# Shaping a minibinder against an SMI1-KNR4 protein

The target is an SMI1-KNR4 cell-wall protein from Flavobacteriales, possibly a single domain of it: MNIEYLLQTKENPSLNGFINKGFSLDKIKKIEQTFNAGKEFPKAFREFLFLAGDFNNWGFDDIEGIVELQQYAKEDLEMAGQKITKPFFAFSVLDSIYNIILLDEVGSDPKVYLLMPFLAQEGSQPLLKANNWNFSELINESIRRIKNNIPF

The starting design is a 91-residue minibinder: RRRRRRRRRSERRFLRWLIRQIAKFIENQPGASAAQIKAFLKNTVRVEIDFHHVDPRSVLKIADKLLAFLTDRAGQSPAAIIAELQDFLRR

Co-folded model of the target and the binder:
Amino acid sequence: MNIEYLLQTKENPSLNGFINKGFSLDKIKKIEQTFNAGKEFPKAFREFLFLAGDFNNWGFDDIEGIVELQQYAKEDLEMAGQKITKPFFAFSVLDSIYNIILLDEVGSDPKVYLLMPFLAQEGSQPLLKANNWNFSELINESIRRIKNNIPF
Amino acid sequence: RRRRRRRRRSERRFLRWLIRQIAKFIENQPGASAAQIKAFLKNTVRVEIDFHHVDPRSVLKIADKLLAFLTDRAGQSPAAIIAELQDFLRR
């Protein structure tokens, strides 16, 4: 696969003893069949799966964890009485707040959004809000922080 | 009651995720020291907090418990640590 967006991931295959592990193109196509109706994911996310989808050195879930997140998001939306009409794919979660990409947005390096079912139910936040990162920027910043041991 | 249940669900998902990441780190780096595992945890937790715009206090409490777990087991082999983490996940 030609790498255009996740060059920092390609150039840092090993950080702090963590070695990235990606998927074959055949496996990525199977994931796309299941979650994107056979359409390709945005190029930057395909690069993530290829370089680091099975294991990554910046702390995202592996793809088994990411697959679970889709079900968790559906459960949380249902429990919160919230509905989303845009096709999305979640790739991380904390405190029932999800980082997602929208699968119907044009662009190879998608914007990252926060999906917040329970905060929306409470009225304190919208259901969907821009996270101020695109996908490659979020990955690059994760790598930068790990390389520099930036504390909490 | 629903808020407590949602909070417990979220904390259990986060703890499970952290334990899975530690187990994968140890499998990836069998010679890892406790200090390396702690550094990984700190960075991973920090990334998750910042990118989800979450109040860190409750999340850091869970992470501190896992750091204490690793400190108590600093002399154990990586295989023993993995087995304990996998057993903890099954509970």
């Amino acid at each position: 696969m030609n790498i255009e967006y996740l060059l920092q991931t390609k150039e840092n295959p090993s950080l702090n003893g963590f070695i990235n592990k990606g998927f074959s193109l055949d496996k990525i196509k199977k994931i796309e069949q299941t979650f994107n109706a056979g359409k390709e994911f945005p190029k930057a996310f395909r690069e993530f799966l290829f370089l680091a989808g099975d294991f990554n050195n910046w702390g995202f879930d592996d793809i088994e964890g990411i697959v679970e997140l889709q079900q968790y998001a559906k459960e949380d939306l249902e429990m919160a009485g919230q509905k989303i009409t845009k096709p999305f794919f979640a790739f991380s979660v904390l405190d029932s707040i999800y980082n997602i990409i929208l699968l119907d947005e044009v662009g190879s390096d998608p914007k990252v959004y926060l999906l917040m079912p329970f905060l929306a139910q409470e009225g304190s936040q919208p259901l969907l809000k821009a996270n101020n990162w695109n996908f490659s920027e979020l990955i690059n910043e994760s790598i930068r922080r790990i390389k520099n041991n930036i504390p909490f | 009651r629903r808020r407590r249940r949602r909070r417990r669900r979220s904390e259990r998902r986060f703890l499970r995720w952290l334990i899975r990441q530690i187990a994968k780190f140890i499998e990836n780096q069998p010679g890892a020291s406790a200090a390396q595992i702690k550094a990984f945890l700190k960075n991973t937790v920090r990334v998750e907090i910042d990118f989800h715009h979450v109040d860190p206090r409750s999340v850091l409490k869970i992470a501190d418990k896992l750091l204490a777990f690793l400190t108590d087991r600093a002399g154990q082999s990586p295989a023993a640590i993995i087995a304990e983490l996998q057993d903890f996940l099954r509970r």

The binder's first helix runs from an acidic stretch of the target, including Glu68, Glu75 and Asp76, to the target's aromatic Phe18 and Phe55. Its second helix passes target Gly59, Arg145 and Phe152 and ends at the strands holding Ser92 and Asn99.

All structures and outcomes here are computed, not measured. Each trial changes binder residues in the parent sequence, the best design so far.

## The first helix and the aromatic patch

The short version for Ile19→Leu + Phe25→Ala: likely better binding. Binder position 19 has no steady contact either way, and Ala25 still touches target Phe18. Binder Phe40 gains contact with target Phe55, and binder Gln29 hydrogen-bonds to the backbone of target Gly17. Removing a ring may let its neighbors settle, though the leucine could also contribute. Both changes carry forward.

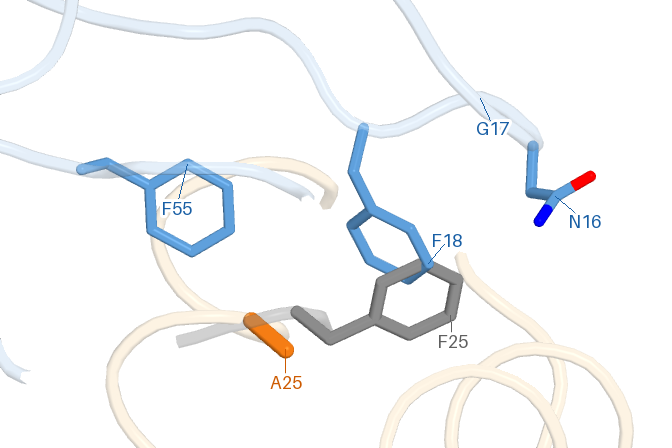
Phe25→Ala beside target Phe18 and Phe55, with the old side chain in gray, the new one in orange and target residues in blue. The close-ups each come from a single predicted structure, whose polar contacts are dashed; the text counts only contacts that most of the models share.

Trp17→Ser: no predicted change in binding. Serine hydrogen-bonds to target Asp61 as tryptophan did, so the large ring seems dispensable. The parent sequence stays.

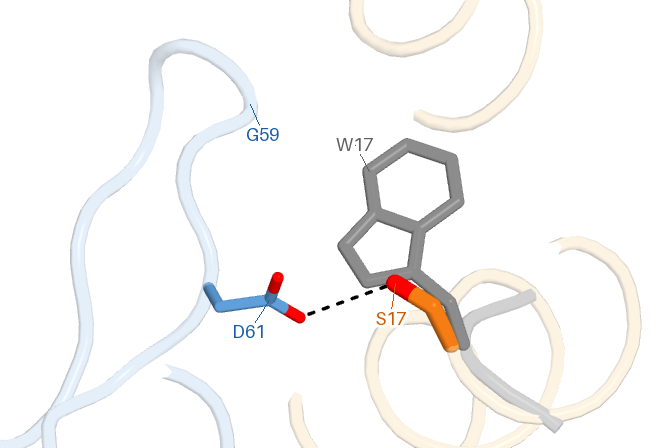
Trp17→Ser with target Gly59 and Asp61.

The Arg13→Asn + Phe40→Glu + His53→Phe variant's engagement with the target likely fades. Asn13 loses the salt bridges to target Glu75 and Asp76. Glu40 keeps target Phe18 but lets go of Phe55 and Asn57, and Phe53 loses histidine's contact with target Leu114 and hydrogen bond to Asn131. Any of these losses could matter, and the set is dropped.

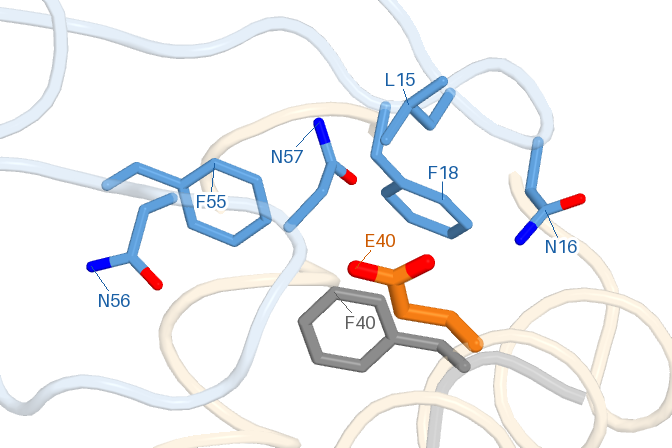
Phe40→Glu near target Phe18, Phe55 and Asn57.

Following Arg3→Lys, the complex is predicted to be about equally stable. Both side chains are positive and only graze target Glu122, so the parent sequence stands.

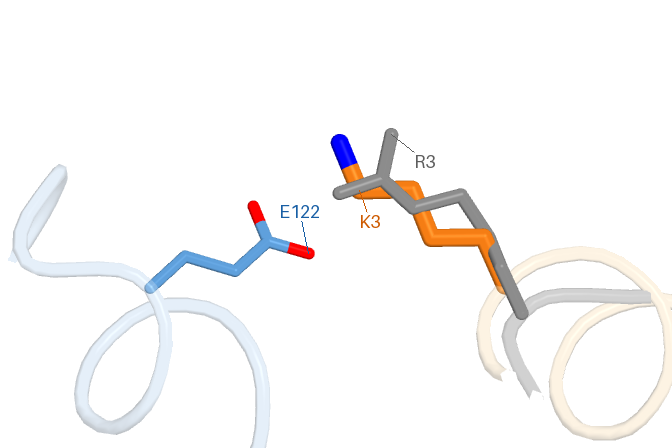
Arg3→Lys beside target Glu122.

The short version for Ser10→Gln + Gln29→Ala + Leu67→Ser: likely worse binding, so none is kept. Gln10 trades a hydrogen bond with target Asp95 for one with Ser96. Ala29 cannot hydrogen-bond to target Gly17 as glutamine did, and binder Asn28 loses its bond to target Ile19. Position 67 has no steady target contact, but serine there might loosen the binder's own fold.

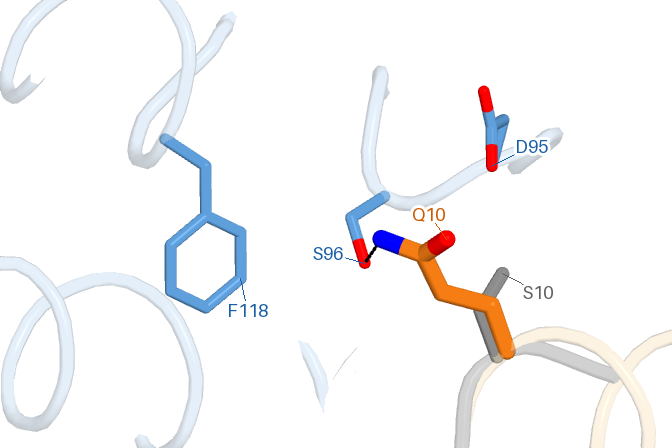
Ser10→Gln with target Asp95, Ser96 and Phe118.

## The second helix and Arg145

Asp50→Tyr: a better binder, by prediction. Aspartate formed a salt bridge with target Arg145, whereas tyrosine rests against that side chain. An aromatic ring can cover arginine's flat, charged end, which may be worth more than an exposed ion pair. Binder Trp17 and Thr44 also gain contacts with target Gly59 and Trp58, respectively. Tyr50 joins the parent sequence.

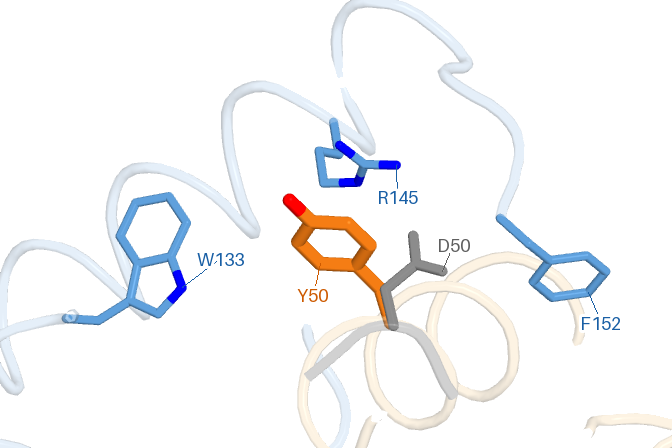
Asp50→Tyr among target Trp133, Arg145 and Phe152.

The Ile37→Leu + Val47→Lys + Val59→Pro variant's engagement with the target likely intensifies. Leu37 settles against target Phe18, which isoleucine only brushed, and Pro59 keeps valine's contact with target Leu94. Valine at 47 touched target Ser142 and Ile146. Lysine leaves Ile146 but reaches Trp58 and Phe152, and hydrogen-bonds to the Gly59 backbone. Its long stem and polar tip seem suited to this mixed surface, though the credit cannot be divided. All three carry forward.

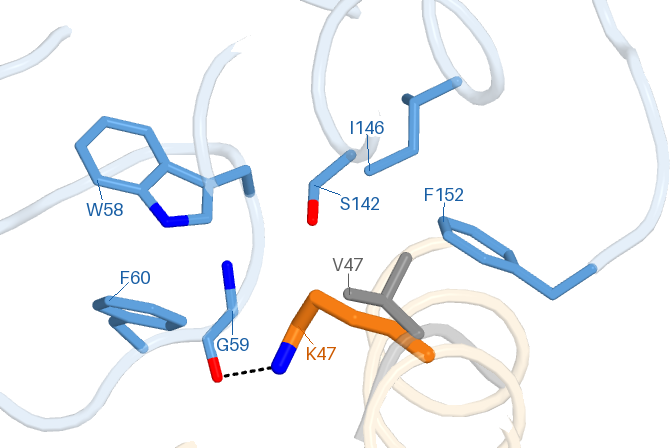
Val47→Lys near target Trp58, Gly59, Ser142 and Phe152.

## Along the first helix and its loop

Following Arg6→Leu + Trp17→Ser + Gln29→Ser, the complex is predicted to be more stable. Leu6 keeps a nonpolar contact with target Phe118, and binder Arg2 takes over the hydrogen bond to target Gln121. Ser17 still bonds to target Asp61, while Ser29 leaves target Gly17 and bonds to the Ile19 backbone. Ser17 alone was neutral in an earlier parent sequence, which tentatively points to the other changes. All are kept.

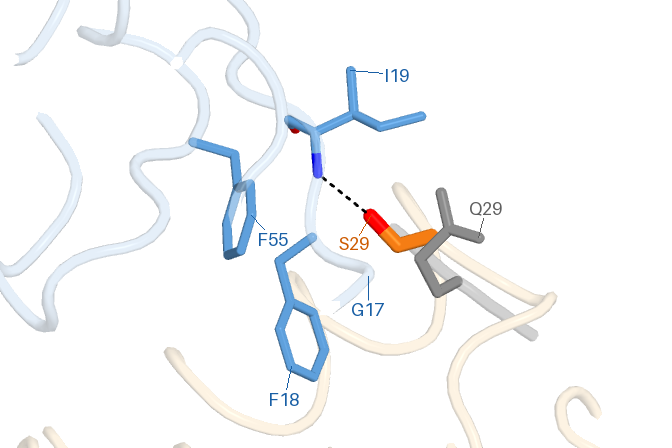
Gln29→Ser beside target Gly17, Phe18 and Ile19.

The short version for Arg2→Glu + Arg9→Glu + Ile49→Tyr: likely much worse binding. Arg2 hydrogen-bonded to target Met79 and Gln121, and Arg9 formed salt bridges with target Glu75 and Asp76. Neither glutamate holds a steady contact, while Tyr49 leans more fully on target Leu94 than isoleucine did. Negative charge facing an acidic surface is the most plausible cause, and the set is discarded.

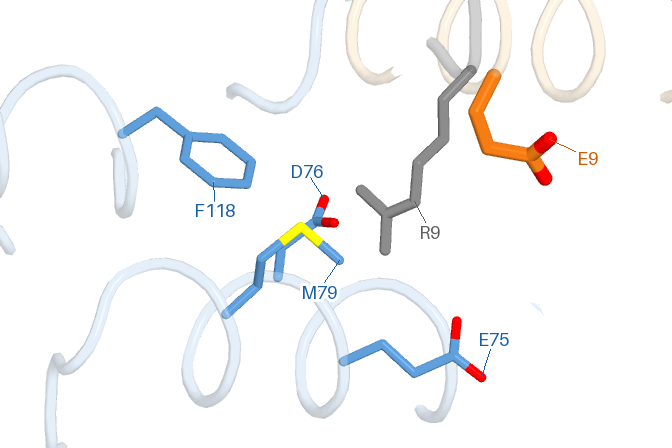
Arg9→Glu near target Glu75, Asp76 and Met79.

## Contacts across both helices

Phe40→His + Thr44→Ile + Phe51→Met: no predicted change in binding. His40 keeps target Phe18 and Asn57 but loses Phe55 and Gly59, while Ile44 touches target Gly59 as threonine did. Met51 exchanges target Trp133 and Glu141 for Phe60 and Asn99, retaining Leu138 and the backbone hydrogen bonds. Gains and losses may cancel, and the parent sequence stays.

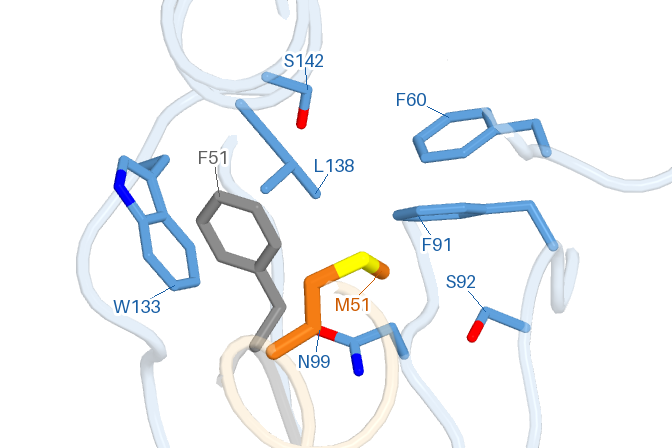
Phe51→Met among target Phe60, Asn99, Trp133 and Leu138.

The Arg3→His + Ala25→Trp + Thr44→Ser variant's engagement with the target likely fades. His3 loses the salt bridge Arg3 now makes with target Glu122, and Ser44 has only a faint hold on target Gly59. Trp25 touches target Phe18 and Phe55 just as alanine did, but binder Asn28 and Ser29 lose their hydrogen bonds to target Ile19. The bulky ring may be pushing them away. None is kept.

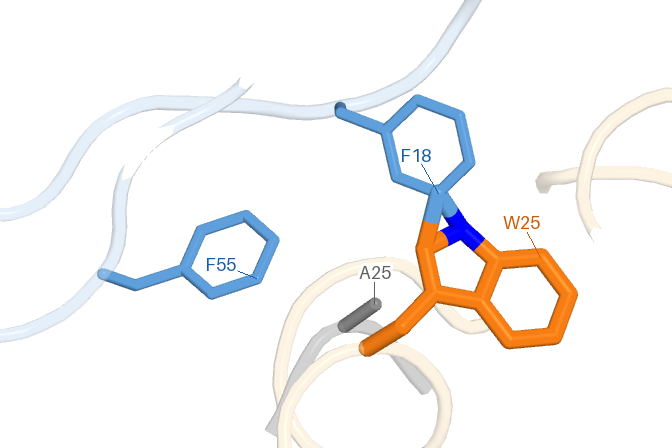
Ala25→Trp against target Phe18 and Phe55.

Following Arg1→Met + Ser10→Gln, the complex is expected to be about equally stable. Position 1 has no steady contact in either form. Gln10 adds hydrogen bonds to target Asp95 and Ser96, but binder Arg2 loses its bond to target Gln121 and binder Val54 leaves Asp95. The parent sequence is unchanged.

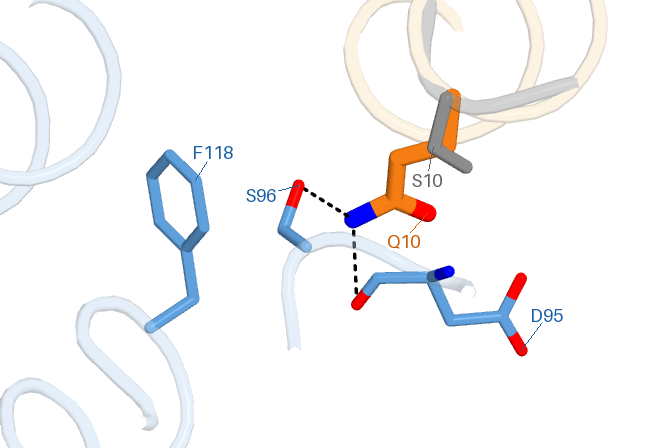
Ser10→Gln beside target Asp95 and Ser96.

The short version for Arg46→Ala: likely no change. Alanine still touches target Phe152, so arginine's length and charge appear to add little. It is not carried forward.

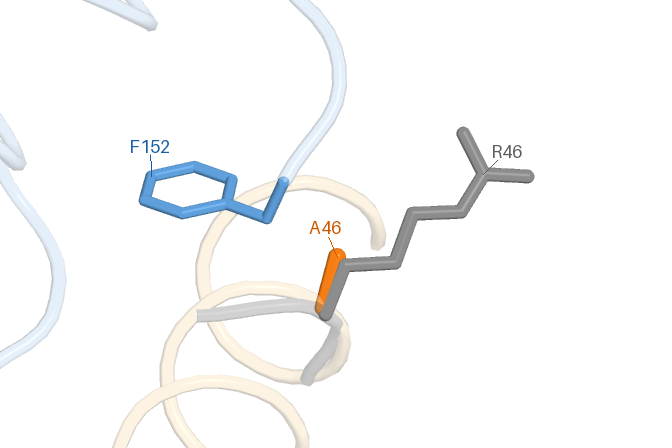
Arg46→Ala next to target Phe152.

Arg9→Val + Ala25→Met + Phe51→Leu: a worse binder in the model, and not kept. Val9 gives up the salt bridges to target Glu75 and Asp76. Leu51 keeps its backbone hydrogen bonds and target Leu138, but loses Trp133 and Glu141. Met25 touches the same rings as alanine, and the bonds to target Ile19 vanish as they did with tryptophan, again suggesting crowding.

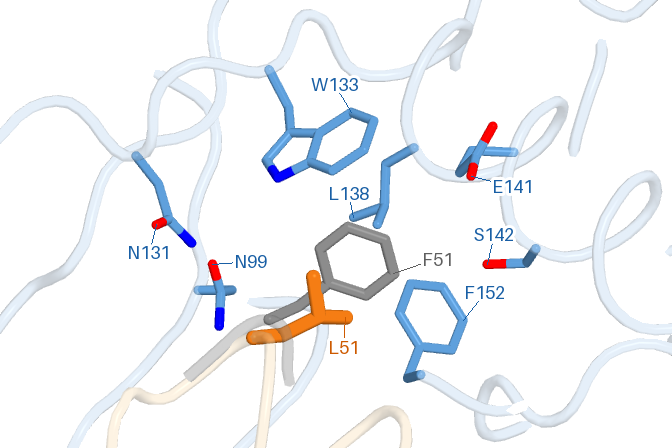
Phe51→Leu near target Trp133, Leu138 and Glu141.

The Lys47→Ile + Phe51→Lys + Val54→Ala variant's engagement with the target likely fades. Ile47 finds target Phe60 and Ile146 but cannot make lysine's hydrogen bond to Gly59. Lys51 bonds to target Ser92, yet sets a charge beside the nonpolar Phe60 and Leu138, which may be costly. Ala54 keeps target Leu94 and loses Asp95. The parent sequence stands.

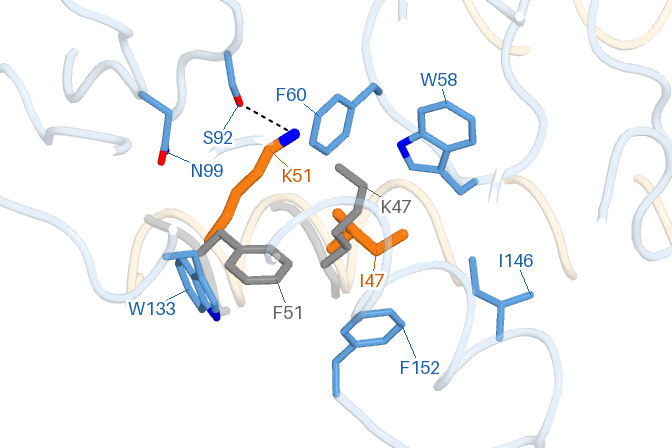
Phe51→Lys and Lys47→Ile near target Phe60, Ser92, Asn99 and Ile146.

## The first helix by Asp95 and Asp61

Following Ser10→Gln alone, the complex is predicted to be about equally stable. The hydrogen bonds to target Asp95 and Ser96 return, perhaps offset by binder Arg2 and Arg3 losing their links to target Gln121 and Glu122. Ser10 stays. This result also hints that the earlier drop involving Gln10 came from Ala29 or Ser67.

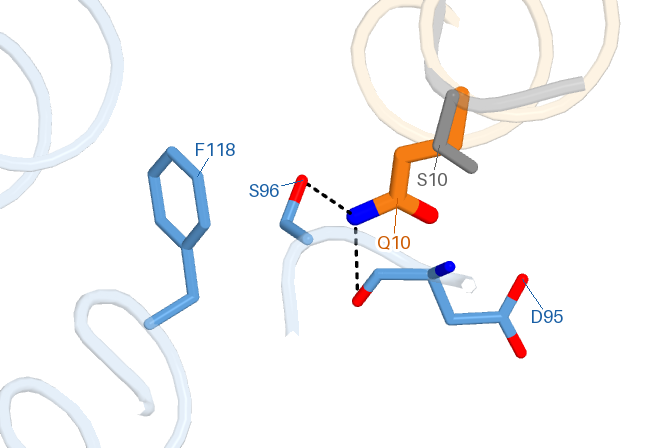
Ser10→Gln near target Asp95, Ser96 and Phe118.

The short version for Gln21→Ile: likely no change. Isoleucine keeps glutamine's contacts with target Phe60 and Asp61 and loses Gly59, so a polar side chain seems optional here. Gln21 remains.

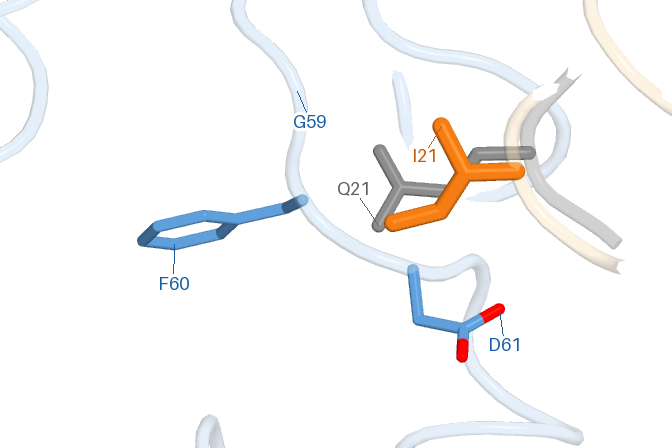
Gln21→Ile beside target Gly59, Phe60 and Asp61.

## What the target wants

The best design is predicted to bind far better than the start, with a confidently modelled interface. It carries Arg6→Leu + Trp17→Ser + Ile19→Leu + Phe25→Ala + Gln29→Ser + Ile37→Leu + Val47→Lys + Asp50→Tyr + Val59→Pro.

Its sequence is: RRRRRLRRRSERRFLRSLLRQIAKAIENSPGASAAQLKAFLKNTVRKEIYFHHVDPRSPLKIADKLLAFLTDRAGQSPAAIIAELQDFLRR

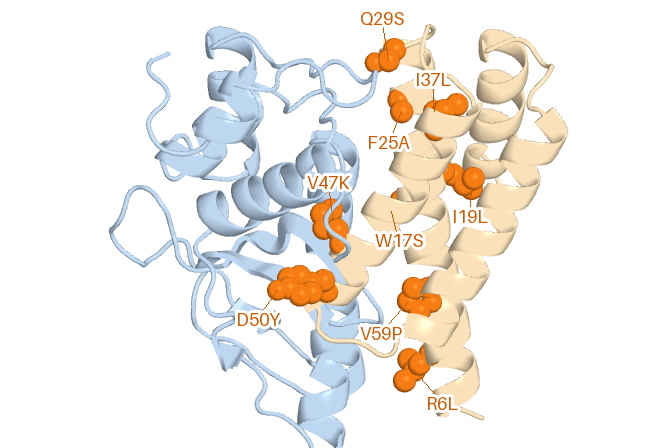
The final complex, with the target in pale blue, the binder in pale orange and side chains that differ from the start as orange spheres.

The predictions favor a positively charged first helix, especially binder Arg9 and Arg13 facing target Glu75 and Asp76. By target Phe18 and Phe55, they favor a small residue at binder position 25, nonpolar Leu37 and Phe40, and polar Asn28 and Ser29 to bond with the target's Ile19 backbone.

On the second helix, they favor Tyr50 against target Arg145, the only gain traced to a single change, and Lys47 reaching target Gly59. Binder position 51 appears to suit phenylalanine or methionine beside target Leu138. Binder His52 and His53 hydrogen-bond to target Ser92, Asn99 and Asn131, though His52 was never varied.

Binder positions 10, 17, 21 and 46 tolerate the changes tried. The predictions argue against acids at binder positions 2 and 9, bulk at 25, and charge at 40 or 51, with the caution that each was tested only alongside other changes.